The most distinctive residue at this site was a proline, set in a loop just beyond a helix rich in isoleucine and alanine. It belonged to YbiI, an uncharacterized Escherichia coli protein and the target of a 73-residue minibinder. Every structure and outcome here was computed, not measured.

Target sequence: MASGWANDDAVNEQINSTIEDAIARARGEIPRGESLDECEECGAPIPQARREAIPGVRLCIHCQQEKDLQKPAYTGYNRRGSKDSQLR

Starting binder: SDSEIIREIMMKILIELIKMAWHNIRTSLEMIDELKEEGASKKNRRMIEMYKLMIIHNTITRQIGQKMLHQLD

The predicted pose of the binder on its target:
């Protein structure tokens, strides 16, 4: 019945959903195990500084950045207004 | 040179920032799980929301730090 009020509820629901998506991604992205000496995607050596900064790292910076571009860790506000919101 | 020294200092700062961001994310996830197991209370729900925001902040910080580290390397 409250049409203007319903718009506020939709925004709040979108914000909460985006936050939950970010939490789920963080759980999956937590580094686990020993850092690799070489990137598992391209085989390039992973610099010692990166292996120390990210315990359990498996990707070189380039491959990690490409993966992050496909699955950005943001609030999700911008995804609703972009036709490029498809991730895969 | 002075520019190389500044670059090395910036890389060290970024590495420590990334490590701290991962630590904060891991700790915040653990706190959320513990607070959920303690049961529902208004205080616990507020603390859970605070830790969720910390995870979002530190994830963005980590991704920015990794991008900046890549640009310096």
């Amino acid at each position: 019945m409250a049409s203007g009020w319903a718009n506020d509820d939709a925004v709040n629901e979108q914000i909460n959903s985006t936050i939950e998506d970010a939490i789920a991604r963080a759980r999956g992205e937590i580094p686990r195990g020993e850092s690799l000496d070489e990137c598992e995607e391209c085989g390039a050596p992973i610099p010692q500084a990166r292996r120390e900064a990210i315990p359990g790292v498996r990707l070189c910076i380039h491959c990690q950045q490409e993966k992050d571009l496909q699955k950005p860790a943001y609030t999700g506000y911008n995804r609703r207004g972009s036709k490029d919101s498809q991730l895969r | 040179s002075d520019s190389e020294i500044i670059r090395e200092i910036m890389m060290k700062i970024l590495i420590e920032l990334i490590k701290m961001a991962w630590h904060n994310i891991r700790t915040s996830l653990e706190m959320i799980d513990e607070l959920k197991e303690e049961g529902a209370s208004k205080k616990n729900r507020r603390m859970i929301e605070m830790y969720k925001l910390m995870i979002i902040h530190n994830t963005i910080t980590r991704q920015i730090g990794q991008k900046m580290l890549h640009q310096l390397d």

The starting binder, the first working design, had no reliable pose on the target. Residues below are the binder's unless assigned to the target.

## Variant 1

The changes were Q to Y at position 63 and H to F at position 70, both in helix 2, with no dependable contacts beforehand. The prediction was a probable wash. The binder still could not be placed reliably, so neither was kept.

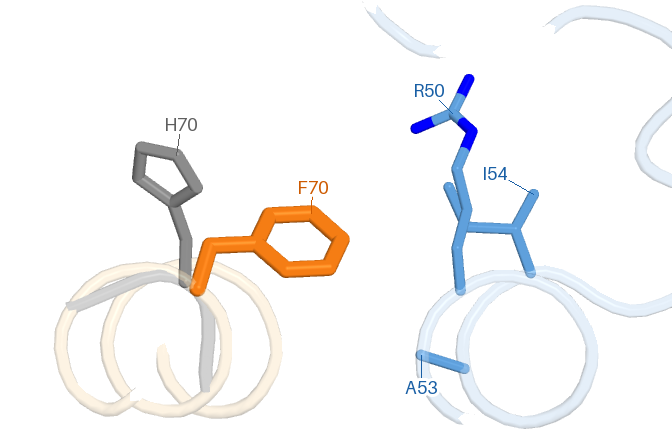
H to F at position 70 near target R50, A53 and I54, with the old binder overlaid on the new pose (old side chain gray, new orange, target blue). Only one of the repeated predictions is pictured each time, with dashes for its possible hydrogen bonds; the description keeps to bonds found in a majority of the models.

## Variant 2

Next came H to I at position 57 and T to V at position 59, also without established partners. Predicted binding was unchanged. The added hydrophobicity brought no convincing pose, and the start stayed.

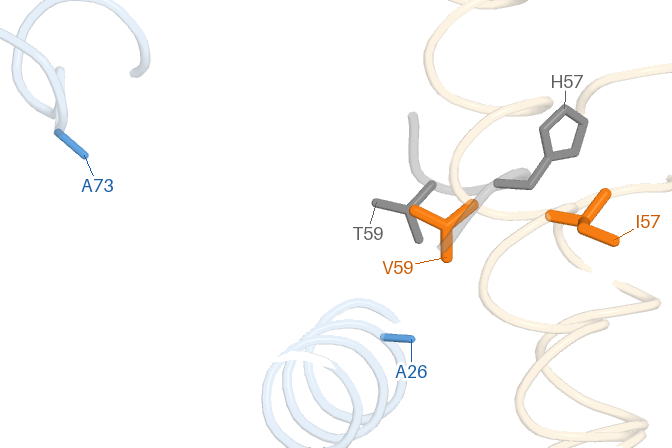
H to I at position 57 and T to V at position 59, with target A26 and A73.

## Variant 3

The same unplaced helix took I to V at position 55 and K to R at position 67. Computed binding went up, and this became the working design. A credible pose appeared, with V55 against target I23 and R67 lacking a steady partner. The smaller valine may have eased packing, but neither change was tested alone.

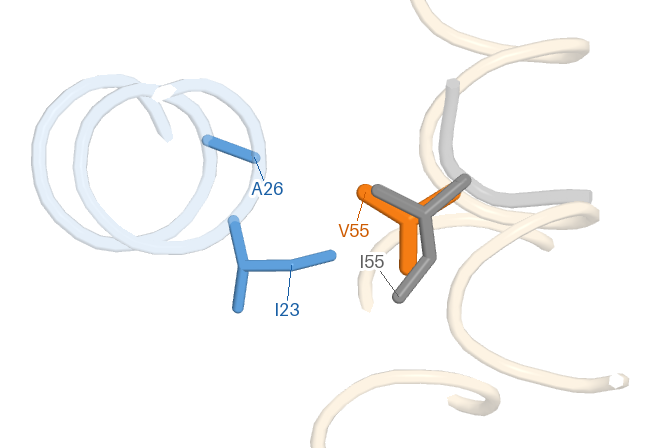
I to V at position 55, with target I23 and A26.

## Variant 4

W to I at position 22, in helix 1, accompanied Q to S at position 63. W22 had covered target E29, I30 and P31, while Q63 grazed target A73. This was modelled as a probable wash and dropped. I22 and I18 met target I54, S63 sat free, and Q66 hydrogen-bonded to target R50, perhaps offsetting the lost tryptophan packing.

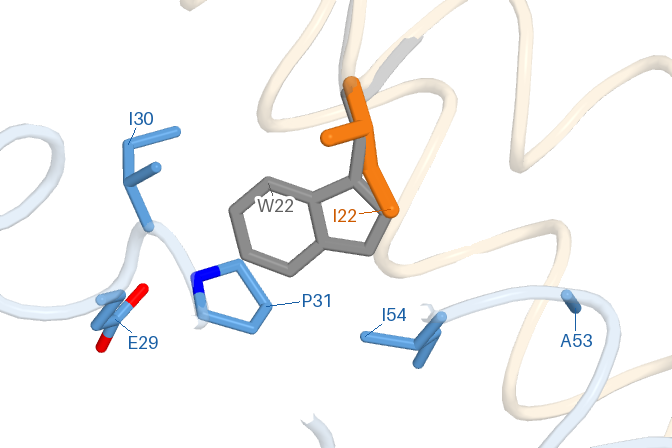
W to I at position 22, with target E29, I30, P31 and I54.

## Variant 5

L to E at position 29 came with Q to I at position 63. L29, in helix 1, had rested on target A26, R27 and I30; Q63 only brushed target A73. Predicted binding weakened greatly, and both were discarded. No reliable pose remained, plausibly because burying a carboxylate is costly, though I63 may have contributed.

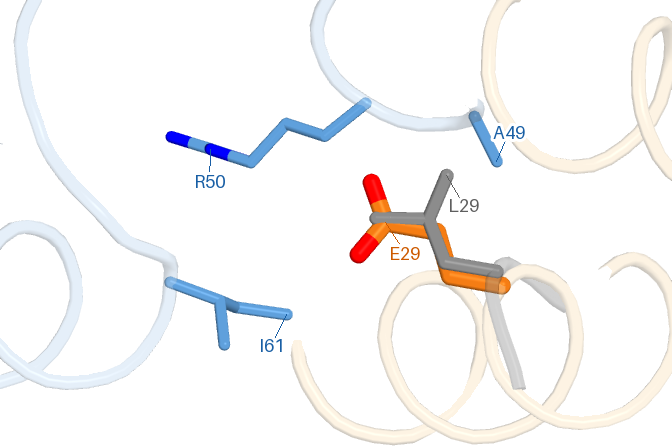
L to E at position 29 near target A49, R50 and I61, with the old binder overlaid on the new pose.

## Variant 6

Q to Y at position 63 and D to S at position 73 replaced a glutamine skimming target A73 and the unengaged terminal aspartate. Computed binding was flat, so the working design stayed. Y63 hydrogen-bonded to target R25 and E29, and S73 grazed target I61. The richer contacts brought no evident benefit.

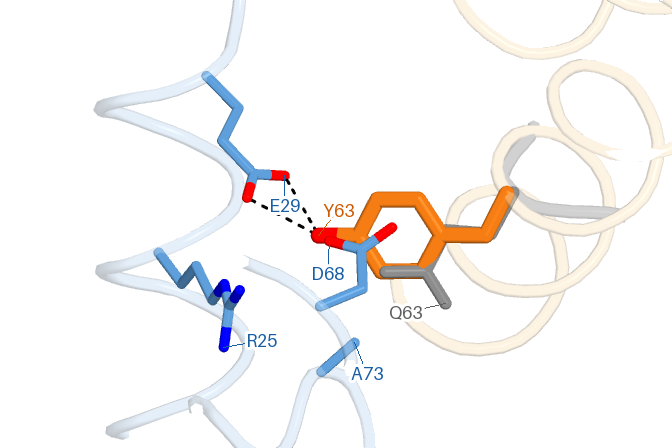
Q to Y at position 63, with target R25, E29, D68 and A73.

## Variant 7

K to V at position 52 was paired with D to F at position 73, the free terminus. K52, in helix 2, had lain across target I19 and I23 and formed a salt bridge with target E20. The prediction was a probable impairment, and neither was kept. The pose became uncertain, leaving no contacts to explain the loss.

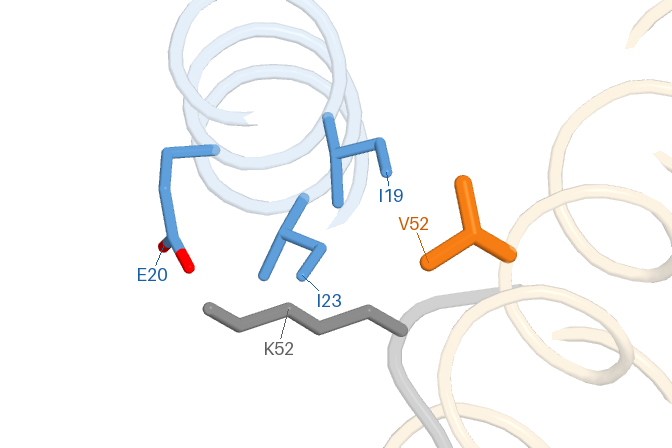
K to V at position 52, with target I19, E20 and I23.

## Variant 8

K to A at position 52 removed that same lysine, while Q to D at position 66 replaced a helix 2 glutamine that skimmed target I54 and Q64. Predicted binding improved greatly, giving a new working design. A52 kept only target I23, but D66 formed a salt bridge with target R50, and I18 settled on target I54. The new charge pair plausibly outweighed repulsion from nearby target D68, although the two changes were not separated.

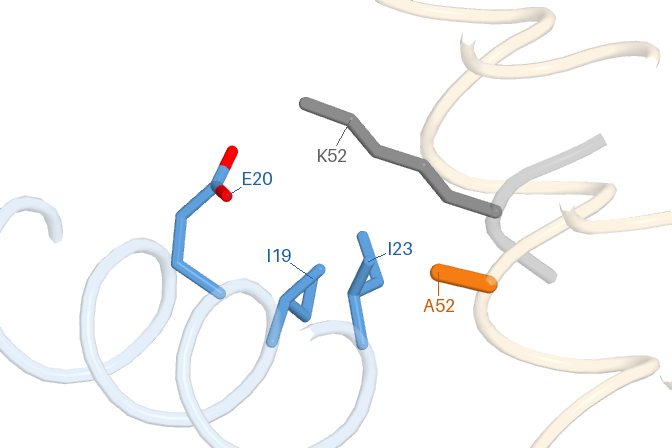
K to A at position 52, with target I19, E20 and I23.

## Variant 9

A to K at position 52 came with D to Q at position 73. A52 had touched target I23, and D73 grazed target P47 and A49. Modelled binding was flat, and the pair was dropped. K52 regained its earlier contacts and Q73 met target P47, but K36 lost its salt bridge to target E20, suggesting an even trade. That pointed to D66 as the likelier source of the previous gain.

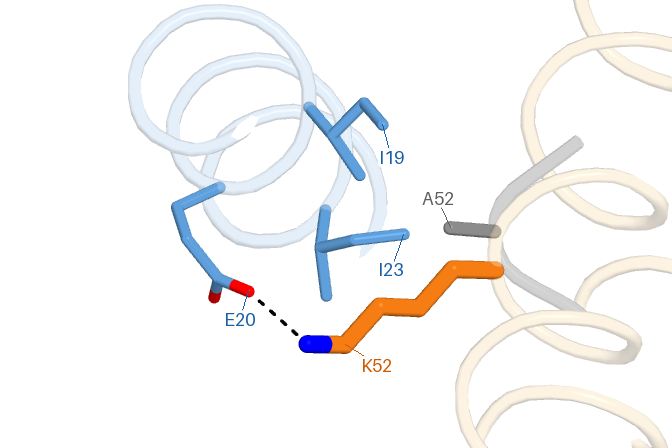
A to K at position 52, with target I19, E20 and I23.

## Variant 10

W to F at position 22 joined D to E at position 66. W22 had spanned target E29, I30, P31 and I54, while D66 paired with target R50. This computed as a probable wash and was not kept. F22 retained target P31 and I54, and E66 held the bridge, so similar chemistry apparently sufficed.

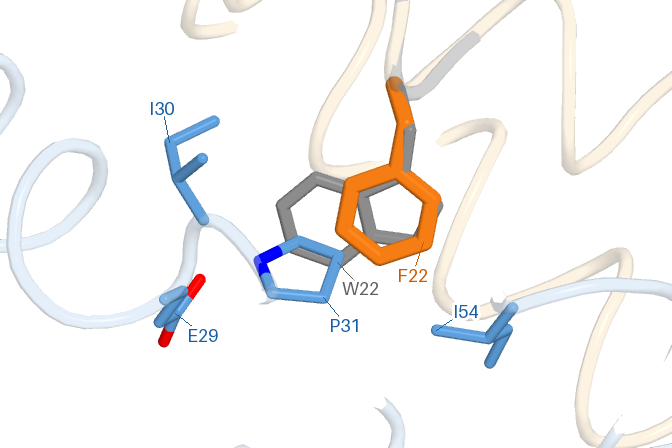
W to F at position 22, with target E29, I30, P31 and I54.

## Variant 11

D to E at position 66 again lengthened the partner of target R50, now with D to Q at position 73, beside target P47 and A49. Predicted binding was unchanged, and the working design stood. E66 kept the bridge and reached target I54, while Q73 leaned on target P47. Charge seemed to matter more than length at position 66.

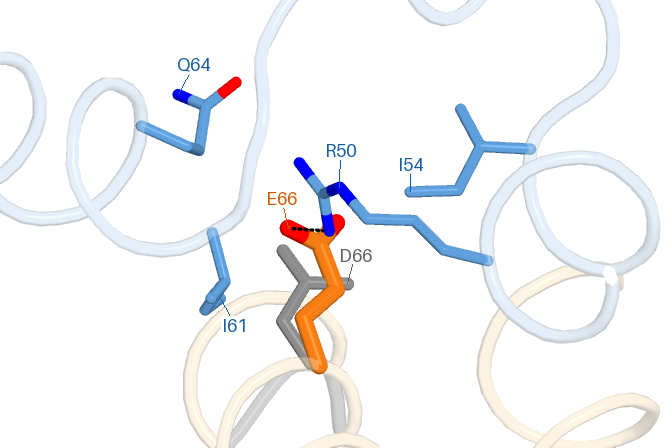
D to E at position 66, with target R50, I54, I61 and Q64.

## Variant 12

E to L at position 49 accompanied A to K at position 52, both in helix 2. E49 had brushed target N16 and I19, and A52 sat on target I23. Computed binding rose slightly, and both entered the working design. L49 only grazed target I19, while K52 recovered target I19 and E20. Since restoring lysine had made no difference in variant 9, removing an acid near the target's acidic helix may have helped.

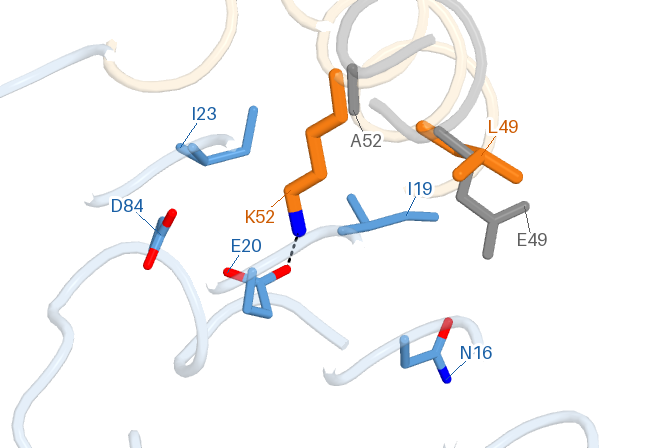
E to L at position 49 and A to K at position 52, with target N16, I19, E20 and I23.

## Variant 13

K to H at position 19 came with D to W at position 66. K19, in helix 1, had lain against target E52 and A53, and D66 bridged to target R50. The prediction was a large impairment, so both were discarded. The pose shifted: H19 lost steady contact, W66 met target A53, I54 and L87, and I15 and I18 left target A53. The lost bridge, added bulk or missing lysine could each have contributed.

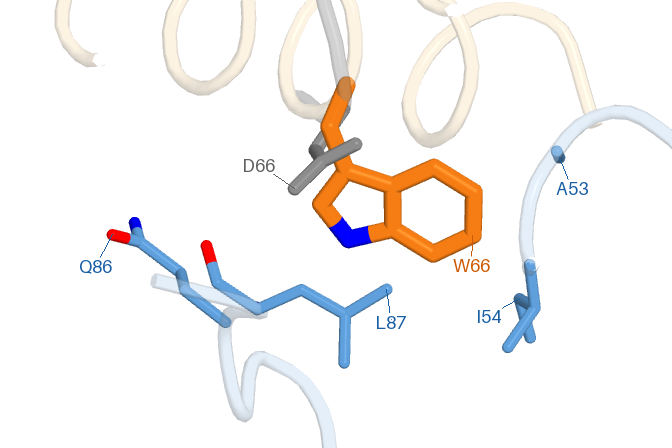
D to W at position 66 near target A53, I54 and L87, with the old binder overlaid on the new pose.

## Variant 14

I to Q at position 18 was combined with A to V at position 40. I18, in helix 1, had covered target A53 and I54; the loop residue A40 had no partner. Predicted binding weakened, and the working design stayed. Q18 lost target I54, and V40 remained unengaged. A polar amide probably suited this hydrophobic patch poorly, though a loop effect was possible.

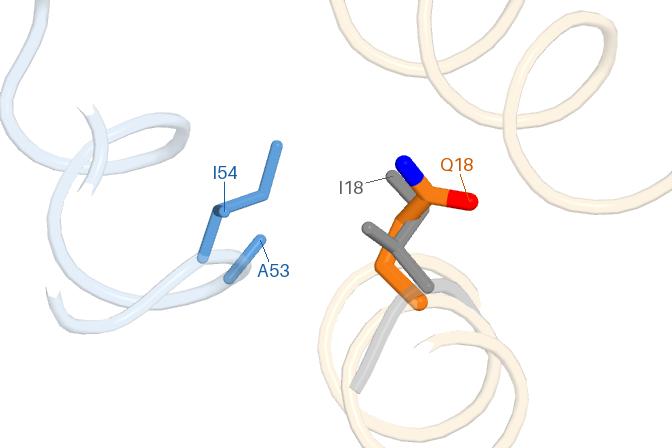
I to Q at position 18, with target A53 and I54.

## Variant 15

Helix 1 took M to L at position 11 and K to F at position 36. M11 had grazed target A49, and K36 had no steady partner. Modelled binding was flat, and neither was kept. L11 and F36 were just as peripheral, which likely explained the indifference.

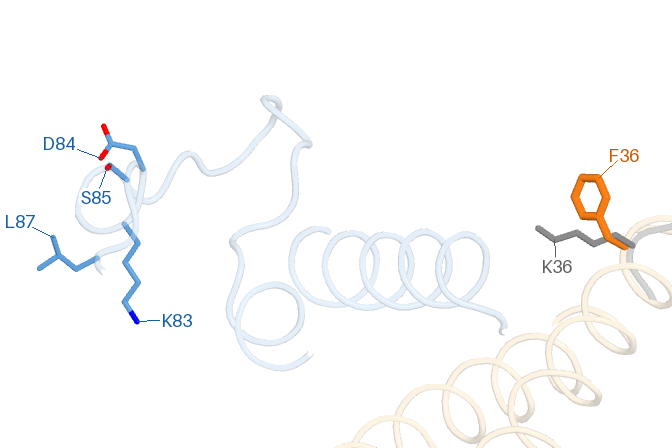
K to F at position 36, with target K83, D84, S85 and L87.

## Variant 16

W to R at position 22 replaced the ring over target E29, I30, P31 and I54, alongside K to E at position 36, previously unengaged. A large impairment was predicted, and both were dropped. R22 kept target P31 and I54, and E36 brushed target R27. F22 had kept the same partners harmlessly, so charge on a hydrophobic surface seemed likelier to blame than lost coverage, though E36 could not be excluded.

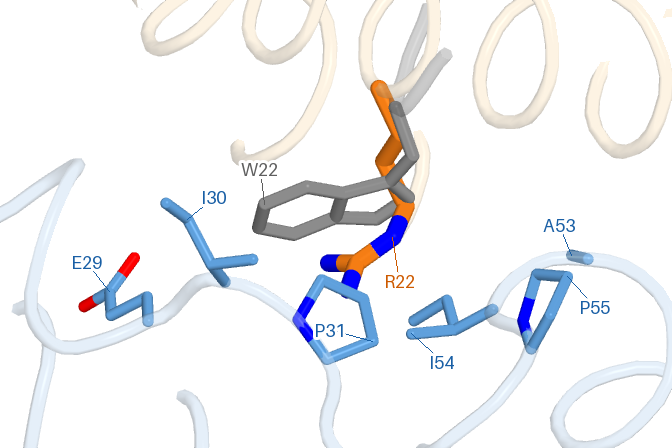
W to R at position 22, with target E29, I30, P31 and I54.

## Variant 17

Helix 2 took R to F at position 45 and R to S at position 67. R45 had no steady partner, and R67 skimmed target I61 and Q65. Predicted binding was unchanged, and the working design stood. The contacts stayed the same, suggesting neither arginine was essential.

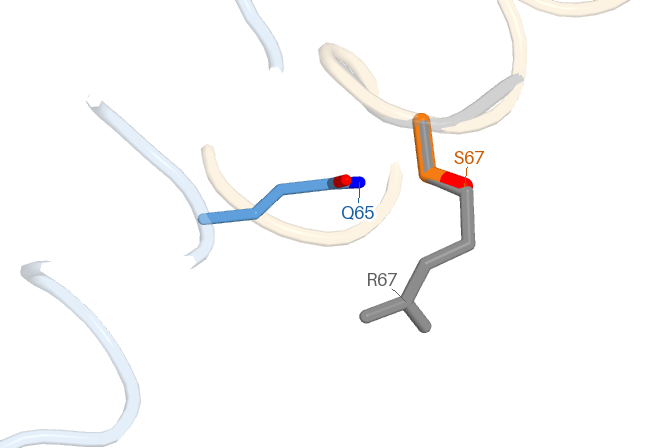
R to S at position 67, with target Q65.

## Variant 18

M to I at position 11, at the edge of target A49, came with E to Y at position 37, an unengaged helix 1 site. Computed binding was flat, and neither was kept. I11 still only grazed target A49 and Y37 found no partner, so both probably lay too far out to matter.

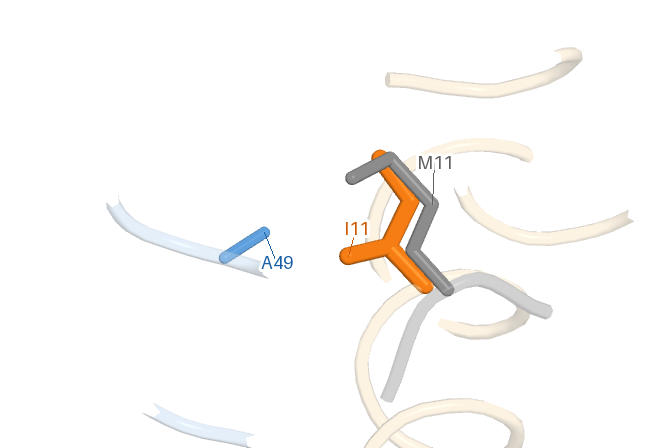
M to I at position 11, with target A49.

## What the target favored

Variant 12 was the best overall, with a confidently modelled interface and far better predicted binding than the start. It carried E to L at position 49, I to V at position 55, Q to D at position 66 and K to R at position 67.

Final binder: SDSEIIREIMMKILIELIKMAWHNIRTSLEMIDELKEEGASKKNRRMILMYKLMVIHNTITRQIGDRMLHQLD

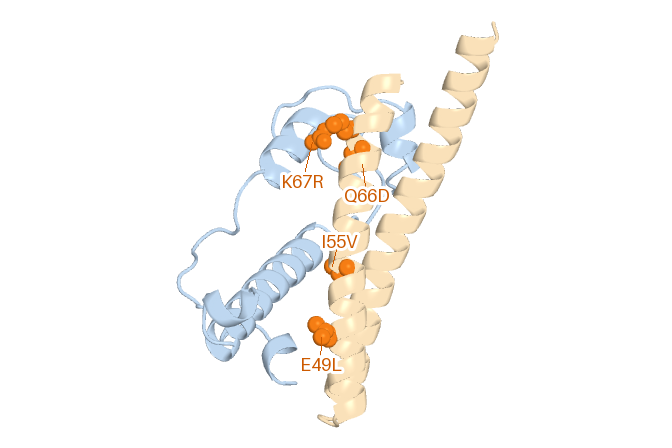
The final complex, with the target pale blue, the binder pale orange and side chains differing from the start as orange spheres.

The predictions favored a hydrophobic face on helix 1: I15 and I18 around target A53, L29 against target A26, R27 and I30, and a nonpolar residue at position 22 near target P31 and I54. On helix 2, V55 and I56 covered target I19, A22 and I23, with lysine or alanine acceptable at position 52.

They also favored an acid of either length at position 66, facing target R50. Further salt bridges joined D33 to target R27 and R62 to target E29 and D68, though neither binder position was varied. Changes at peripheral positions 11, 37 and 45 offered little. The things to avoid, each seen only alongside a second change, were charge at position 22 or 29, a polar residue at 18, and a bulky aromatic in place of the acid at 66.